Q: The target is the flagellar protein FliL from Blastopirellula: MPAASTHAPQTAAYIRNVLRVFLRLGIGMIRSGIHIVAICWLLTALGCGEVPMQFRDVENLPKPTDPAEFDLGSFDITIPQDNTNSTIMLDFHAYVILPKYQIEPFQAEFDLKQHRVRNGIILNIREFSRSQLNEPELESVRNAIAKGVSDAIAEPKINAVGFYHFRFLEE

The starting minibinder is: DRSRFDRFDRRWFRDSDFENVRLFDDGVVVRLRDEKVLIFISRRSRRDDLNIFLDDDGRVYYRDERGRSRPIDNVERVR

Structure prediction before any mutation:
Amino acid sequence: MPAASTHAPQTAAYIRNVLRVFLRLGIGMIRSGIHIVAICWLLTALGCGEVPMQFRDVENLPKPTDPAEFDLGSFDITIPQDNTNSTIMLDFHAYVILPKYQIEPFQAEFDLKQHRVRNGIILNIREFSRSQLNEPELESVRNAIAKGVSDAIAEPKINAVGFYHFRFLEE
Amino acid sequence: DRSRFDRFDRRWFRDSDFENVRLFDDGVVVRLRDEKVLIFISRRSRRDDLNIFLDDDGRVYYRDERGRSRPIDNVERVR
């Protein structure tokens, strides 16, 4: 029956007839006027104020490309300094930033390669001088973490490295 | 090792303890006048056990021996 579907105009006529029935039913219910007026007031007050707010809420919904954090865990690294008879101690909790849609694929890679990531980070950090480990912006440490991650997990790529905390102590 | 950081976490501070305090987008780096200590305090993670903290407005405070929160005046904003 593919050719019979050309009666599409009947749908428009049906909608018009349904609207006419609604109008007649509304008029017929005027005898209960208090209830009809109260319902209209409630619908008007509830409906009008909320619809514009819902559109604004949709515009502010999280996007898959929004930045998200992925927790790398805590690191406690002790580096003896033979030349100064001192010990450097690092305590930090690092994360990486990548788009939200990449968190799940990154988690899958991290589950497989977590120890390789951690070992790479630790090895990179242990090769630094004390001045590289306590830089004001922690540039070398951030780069060491980023390199340790990207050497173990080529994809997805991370955008940045951050800390929940970082402490450097030499004694 | 943890006992050393635990003692540090309970330390009260004085204004004279701070050599350099630099505020970045993701937190603040605090260098004590003992140049052997540097701390990063995250804007996103607040530590209850640390007597140096960063508020929502980007102001940095320390807790003194009387338990009062005091502002650090010489905070350098970076980028």

All structures and outcomes here are computed, not measured by experiment.

Binder R22, in strand 1, only grazes target P136. Is R22Y a predicted upgrade?

A: No, a large downgrade. The variant cannot be placed on the target with confidence, so its contacts offer no explanation.

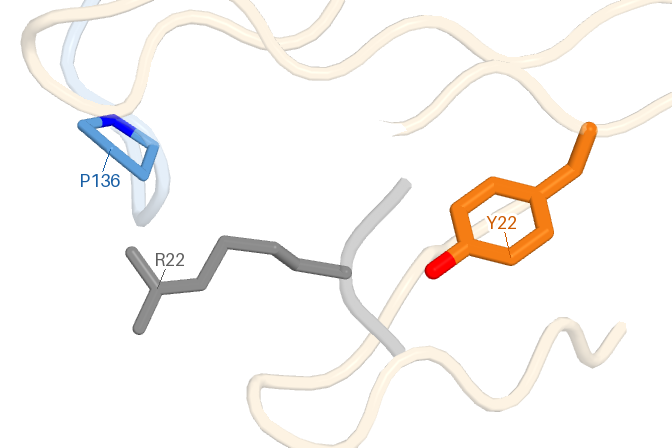
R22Y laid onto the earlier pose near target P136, with the old side chain gray, the new one orange and the target blue. These views use one predicted model apiece and draw its polar contacts as dashes; the discussion ignores those that don't recur across predictions.

Q: Binder loop residue K36 rests against target E170, and their backbones share a hydrogen bond. I'm curious whether K36R is expected to hold the target more firmly.

A: No, about as firmly, so lysine stays. Arginine keeps those contacts and adds a salt bridge to E170, while binder D1 leaves target M89. Pairing charges here seems to bring little.

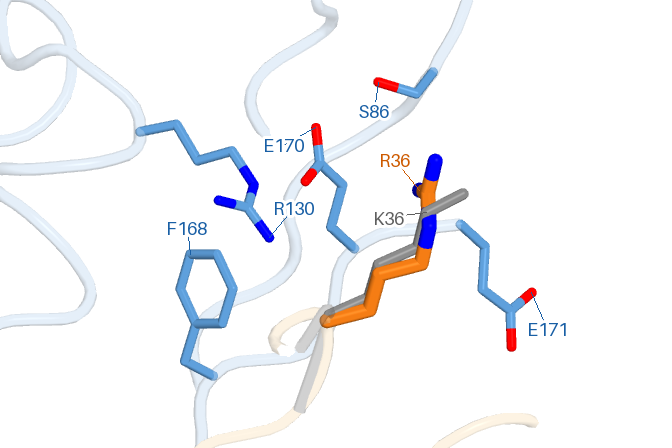
K36R beside target R130, F168, E170 and E171.

Q: Binder V29, in strand 2, lies against target P136. Up, down, or flat: predicted binding after V29S?

A: Up, and this becomes the working design. Serine still touches P136 and also hydrogen-bonds to its backbone, though binder D1 loses contact with target M89. The small hydroxyl probably helps by satisfying a backbone group in the target's loop, which valine cannot do.

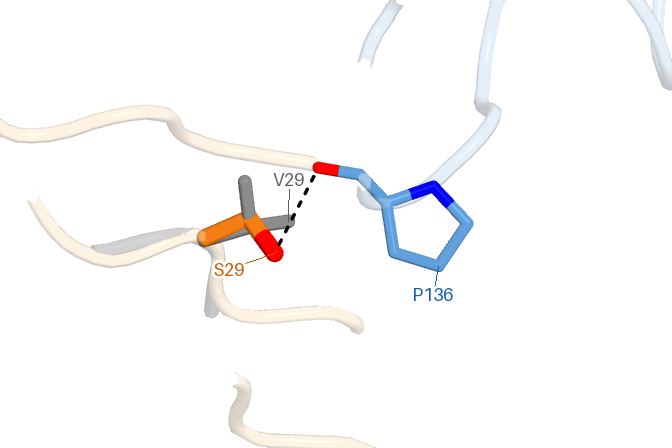
V29S beside target P136.

Q: Binder L38, in strand 3, nestles against target N134, L138 and F166 and pairs backbones with F168. Is L38Y something I'd regret ordering?

A: Probably; predicted binding gets far worse. Tyrosine keeps the backbone bond and touches target L138, F166 and F168, but no longer N134. Its long, flat ring may fit this spot less well than leucine does.

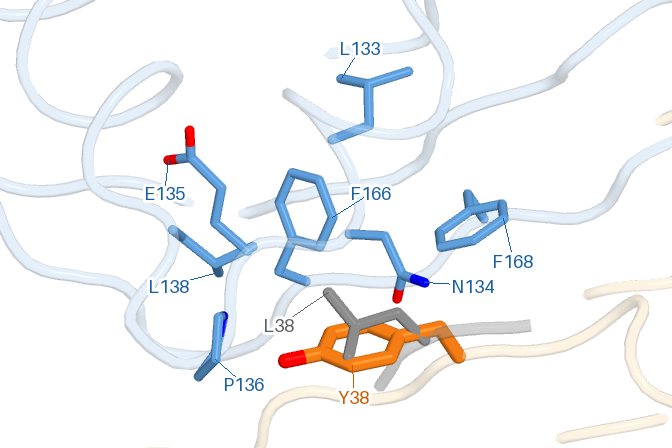
L38Y among target N134, L138, F166 and F168.

Q: Binder R2, in helix 1, forms a salt bridge with target D91 but sits near the similarly charged target R167. Is R2T an upgrade?

A: No, more of a predicted sidegrade, so arginine stays. Threonine only brushes D91. Losing an attraction and a repulsion together may roughly cancel out.

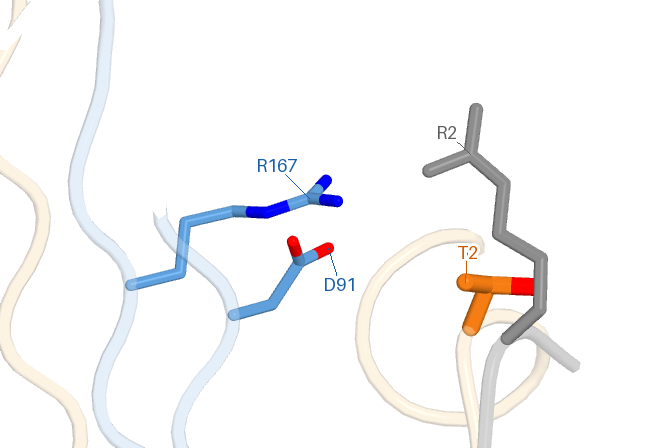
R2T near target D91 and R167.

Q: Binder E35, in a loop, just reaches target N134. Would E35M leave the target bound more firmly than the working design does?

A: No, the prediction is about as firm, and the change is not kept. Methionine only skims target L169 and E170, so neither side chain appears to contribute much.

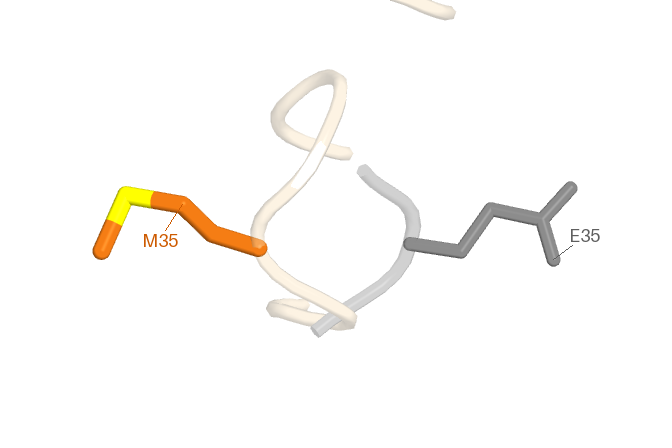
E35M, with the old binder laid onto the new pose and no target residue close enough to draw.

Q: Back to binder L38, which touches target N134, L138 and F166. Does L38W send modelled binding up, down, or leave it flat?

A: Far down. Tryptophan keeps leucine's contacts, hydrogen-bonds to target N134 and also reaches E135 and F168. Despite some new packing elsewhere, binder S29 loses its hold on target P136, and binder F40 leaves target L138. The bulky ring probably gains its contacts by displacing its neighbours.

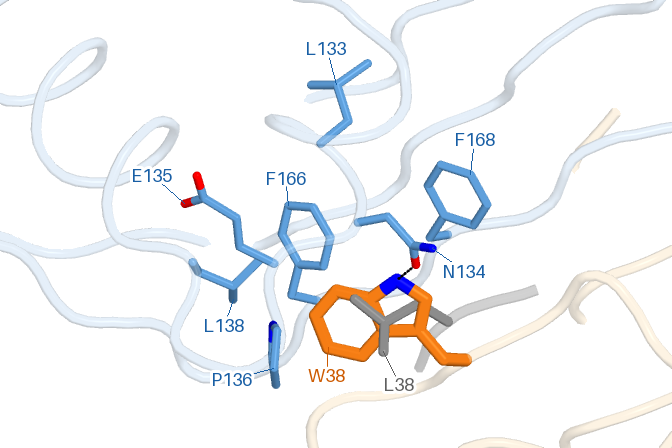
L38W among target N134, E135, P136, L138, F166 and F168.

Q: Binder N20, in strand 1, makes glancing contact with target P136. Would I regret ordering N20I, binding-wise?

A: Probably; binding is predicted to be much worse. No reliable bound arrangement emerges, and asparagine's faint contact doesn't explain so large a drop.

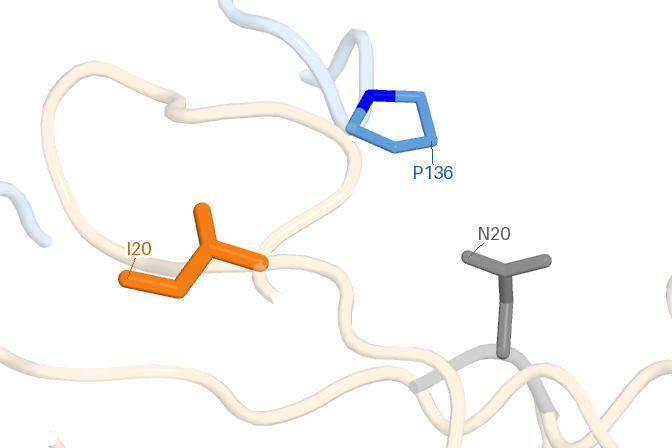
N20I laid onto the earlier pose near target P136.

Q: Binder K36 still leans on target E170 and bonds to its backbone. Is K36N an upgrade?

A: Yes, a predicted upgrade, and it joins V29S in the working design. Asparagine keeps those contacts, while binder D1 gains a backbone hydrogen bond to target D76 and binder L38 settles against target P136. Since lysine and arginine fare alike, a shorter, neutral side chain may let this loop seat the binder better.

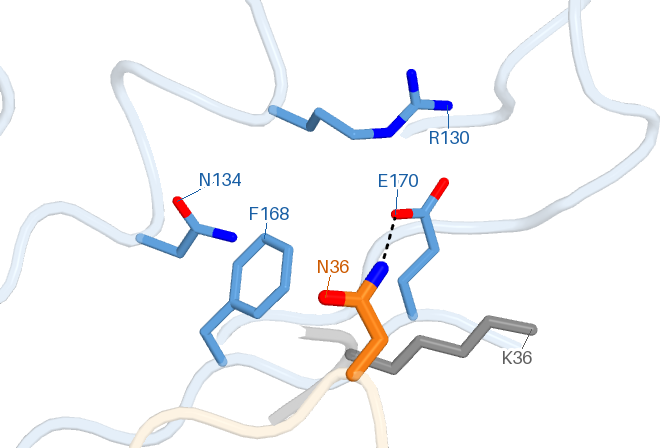
K36N near target R130, N134, F168 and E170.

Q: In this working design, binder R22 rests on target P136. I'd appreciate your insight on whether R22E holds the target more firmly.

A: No, far less firmly in the prediction. Glutamate hardly reaches P136, and that proline also loses its hydrogen bond from binder S29 and its contact with binder L38. New contacts elsewhere, with target R130, N134 and L169, don't compensate. As tyrosine also fares badly, arginine's reach or positive charge may help position the binder against this loop.

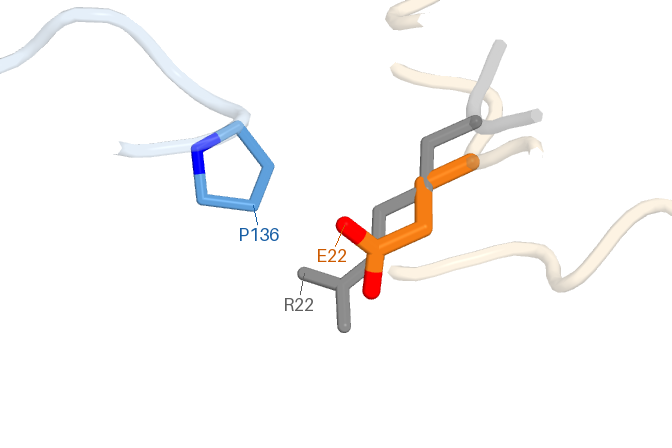
R22E beside target P136.

Q: Binder S42, in strand 3, hydrogen-bonds to the backbone of target F163 and touches Y164. Up, down, or flat: computed binding after S42V?

A: Down, by a lot. Valine still touches Y164 but has no hydroxyl for the hydrogen bond, which is the likely cost. Binder L38 and R44 also lose their packing against target P136 and E69, respectively.

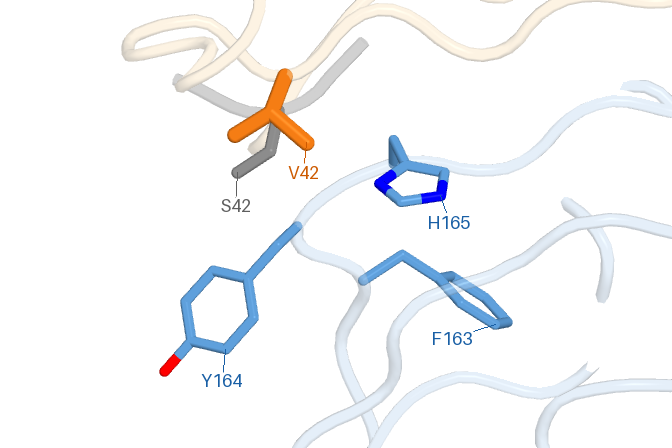
S42V beside target F163, Y164 and H165.

Q: With N36 in the binder, its L38 lies against target N134 and P136, still pairing backbones with F168. Would I regret ordering L38Y in this setting?

A: Probably; predicted binding again gets far worse. Tyrosine keeps the backbone pairing, touches target L138, F166 and F168, and hydrogen-bonds to the backbones of E135 and P136. However, binder S29 comes away from P136, and binder D1 loses its bond to target D76. All the variants at this position suggest that a large aromatic ring fits poorly.

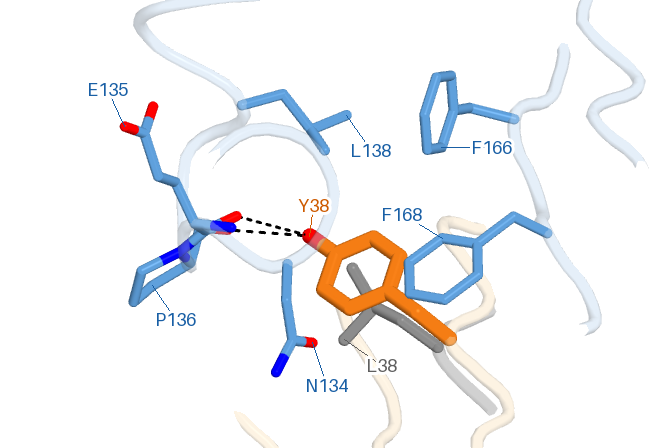
L38Y among target E135, P136, L138, F166 and F168, with the old binder laid onto the new pose.

Q: Binder F5, in helix 1, spreads across target M89, L90, D91, R167, F168 and L169. Is F5I an upgrade?

A: No, a predicted downgrade. Isoleucine only grazes target D91 and R167, while binder D1 loses its bond to target D76 and binder I39 leaves R167. Phenylalanine's broad ring probably covers these neighbouring strands in a way a smaller, branched side chain cannot.

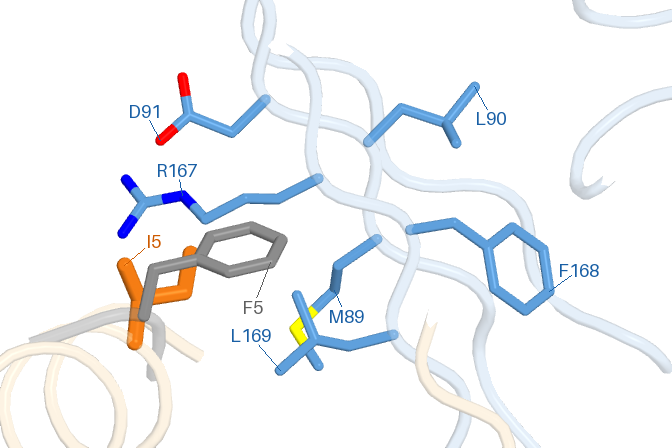
F5I facing target M89, D91, R167 and L169.

Q: Binder E76 sits in a loop and has no lasting contact with the target. I'm curious whether E76R leaves the target bound more firmly.

A: No, less firmly, as modelled. Arginine makes no consistent contact either. Binder L38 shifts its packing from target P136 to F168, but the contacts don't clearly explain the decline.

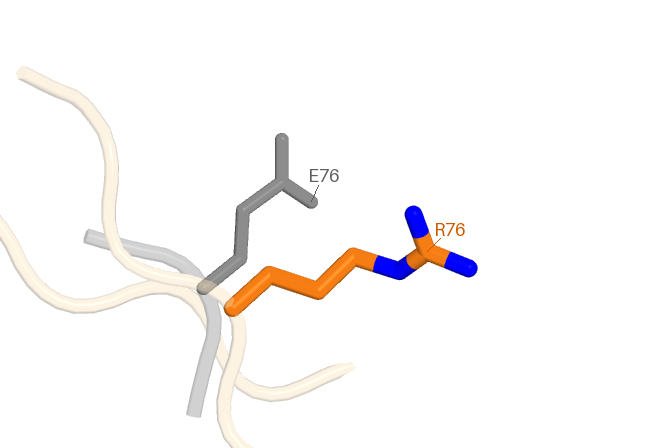
E76R, with no target residue close enough to draw.

Q: Binder R68, in strand 6, also lacks a regular partner on the target. Is expected binding up, down, or flat after R68E?

A: Flat, so arginine stays. Glutamate doesn't engage the target either. Binder D1 loses its bond to target D76 and binder R4 leaves target M89, which suggests those contacts matter little.

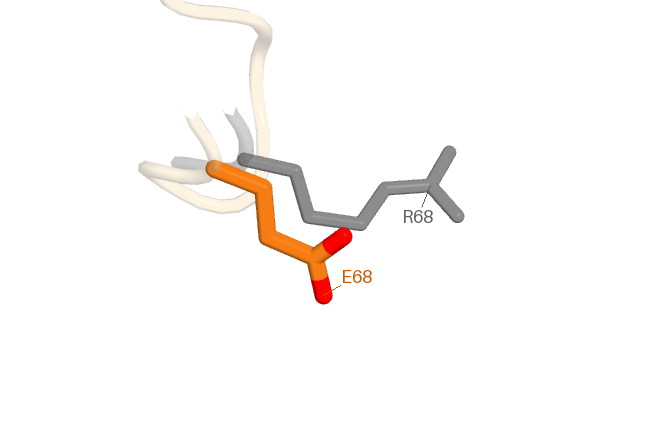
R68E, with no target residue near enough to show.

Q: Which design ranks highest overall?

A: The one carrying V29S and K36N. It ranks far above the start, and its interface is predicted with confidence: DRSRFDRFDRRWFRDSDFENVRLFDDGVSVRLRDENVLIFISRRSRRDDLNIFLDDDGRVYYRDERGRSRPIDNVERVR

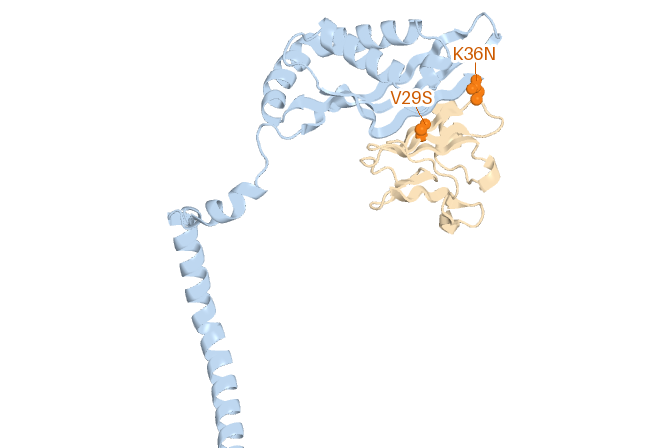
The whole final complex, with the target pale blue, the binder pale orange and the side chains changed by V29S and K36N as orange spheres.

Q: What does this target want from a binder?

A: The predictions favor a binder strand and its adjoining loop running alongside a target strand, with binder N36, L38 and F40 bonding backbone to backbone with target E170, F168 and F166. Position 36 does better with asparagine than with a long, positive side chain, and position 38 prefers leucine to large rings.

They also favor small hydroxyls where target backbone is within reach: binder S29 at target P136, and binder S42 at target F163. Binder R22 is best left as arginine beside P136, and binder F5 as a broad aromatic over the target's strands. Salt bridges from binder D9, D26 and R44 to target R167, R142 and E69 complete the modelled interface, though no variant tests them directly.

The changes to avoid are tyrosine or tryptophan at binder position 38, tyrosine or glutamate at 22, valine at 42, isoleucine at 5 and, for unclear reasons, N20I and E76R. In these predictions, a side chain that adds contacts of its own can still lower binding when its neighbours lose theirs.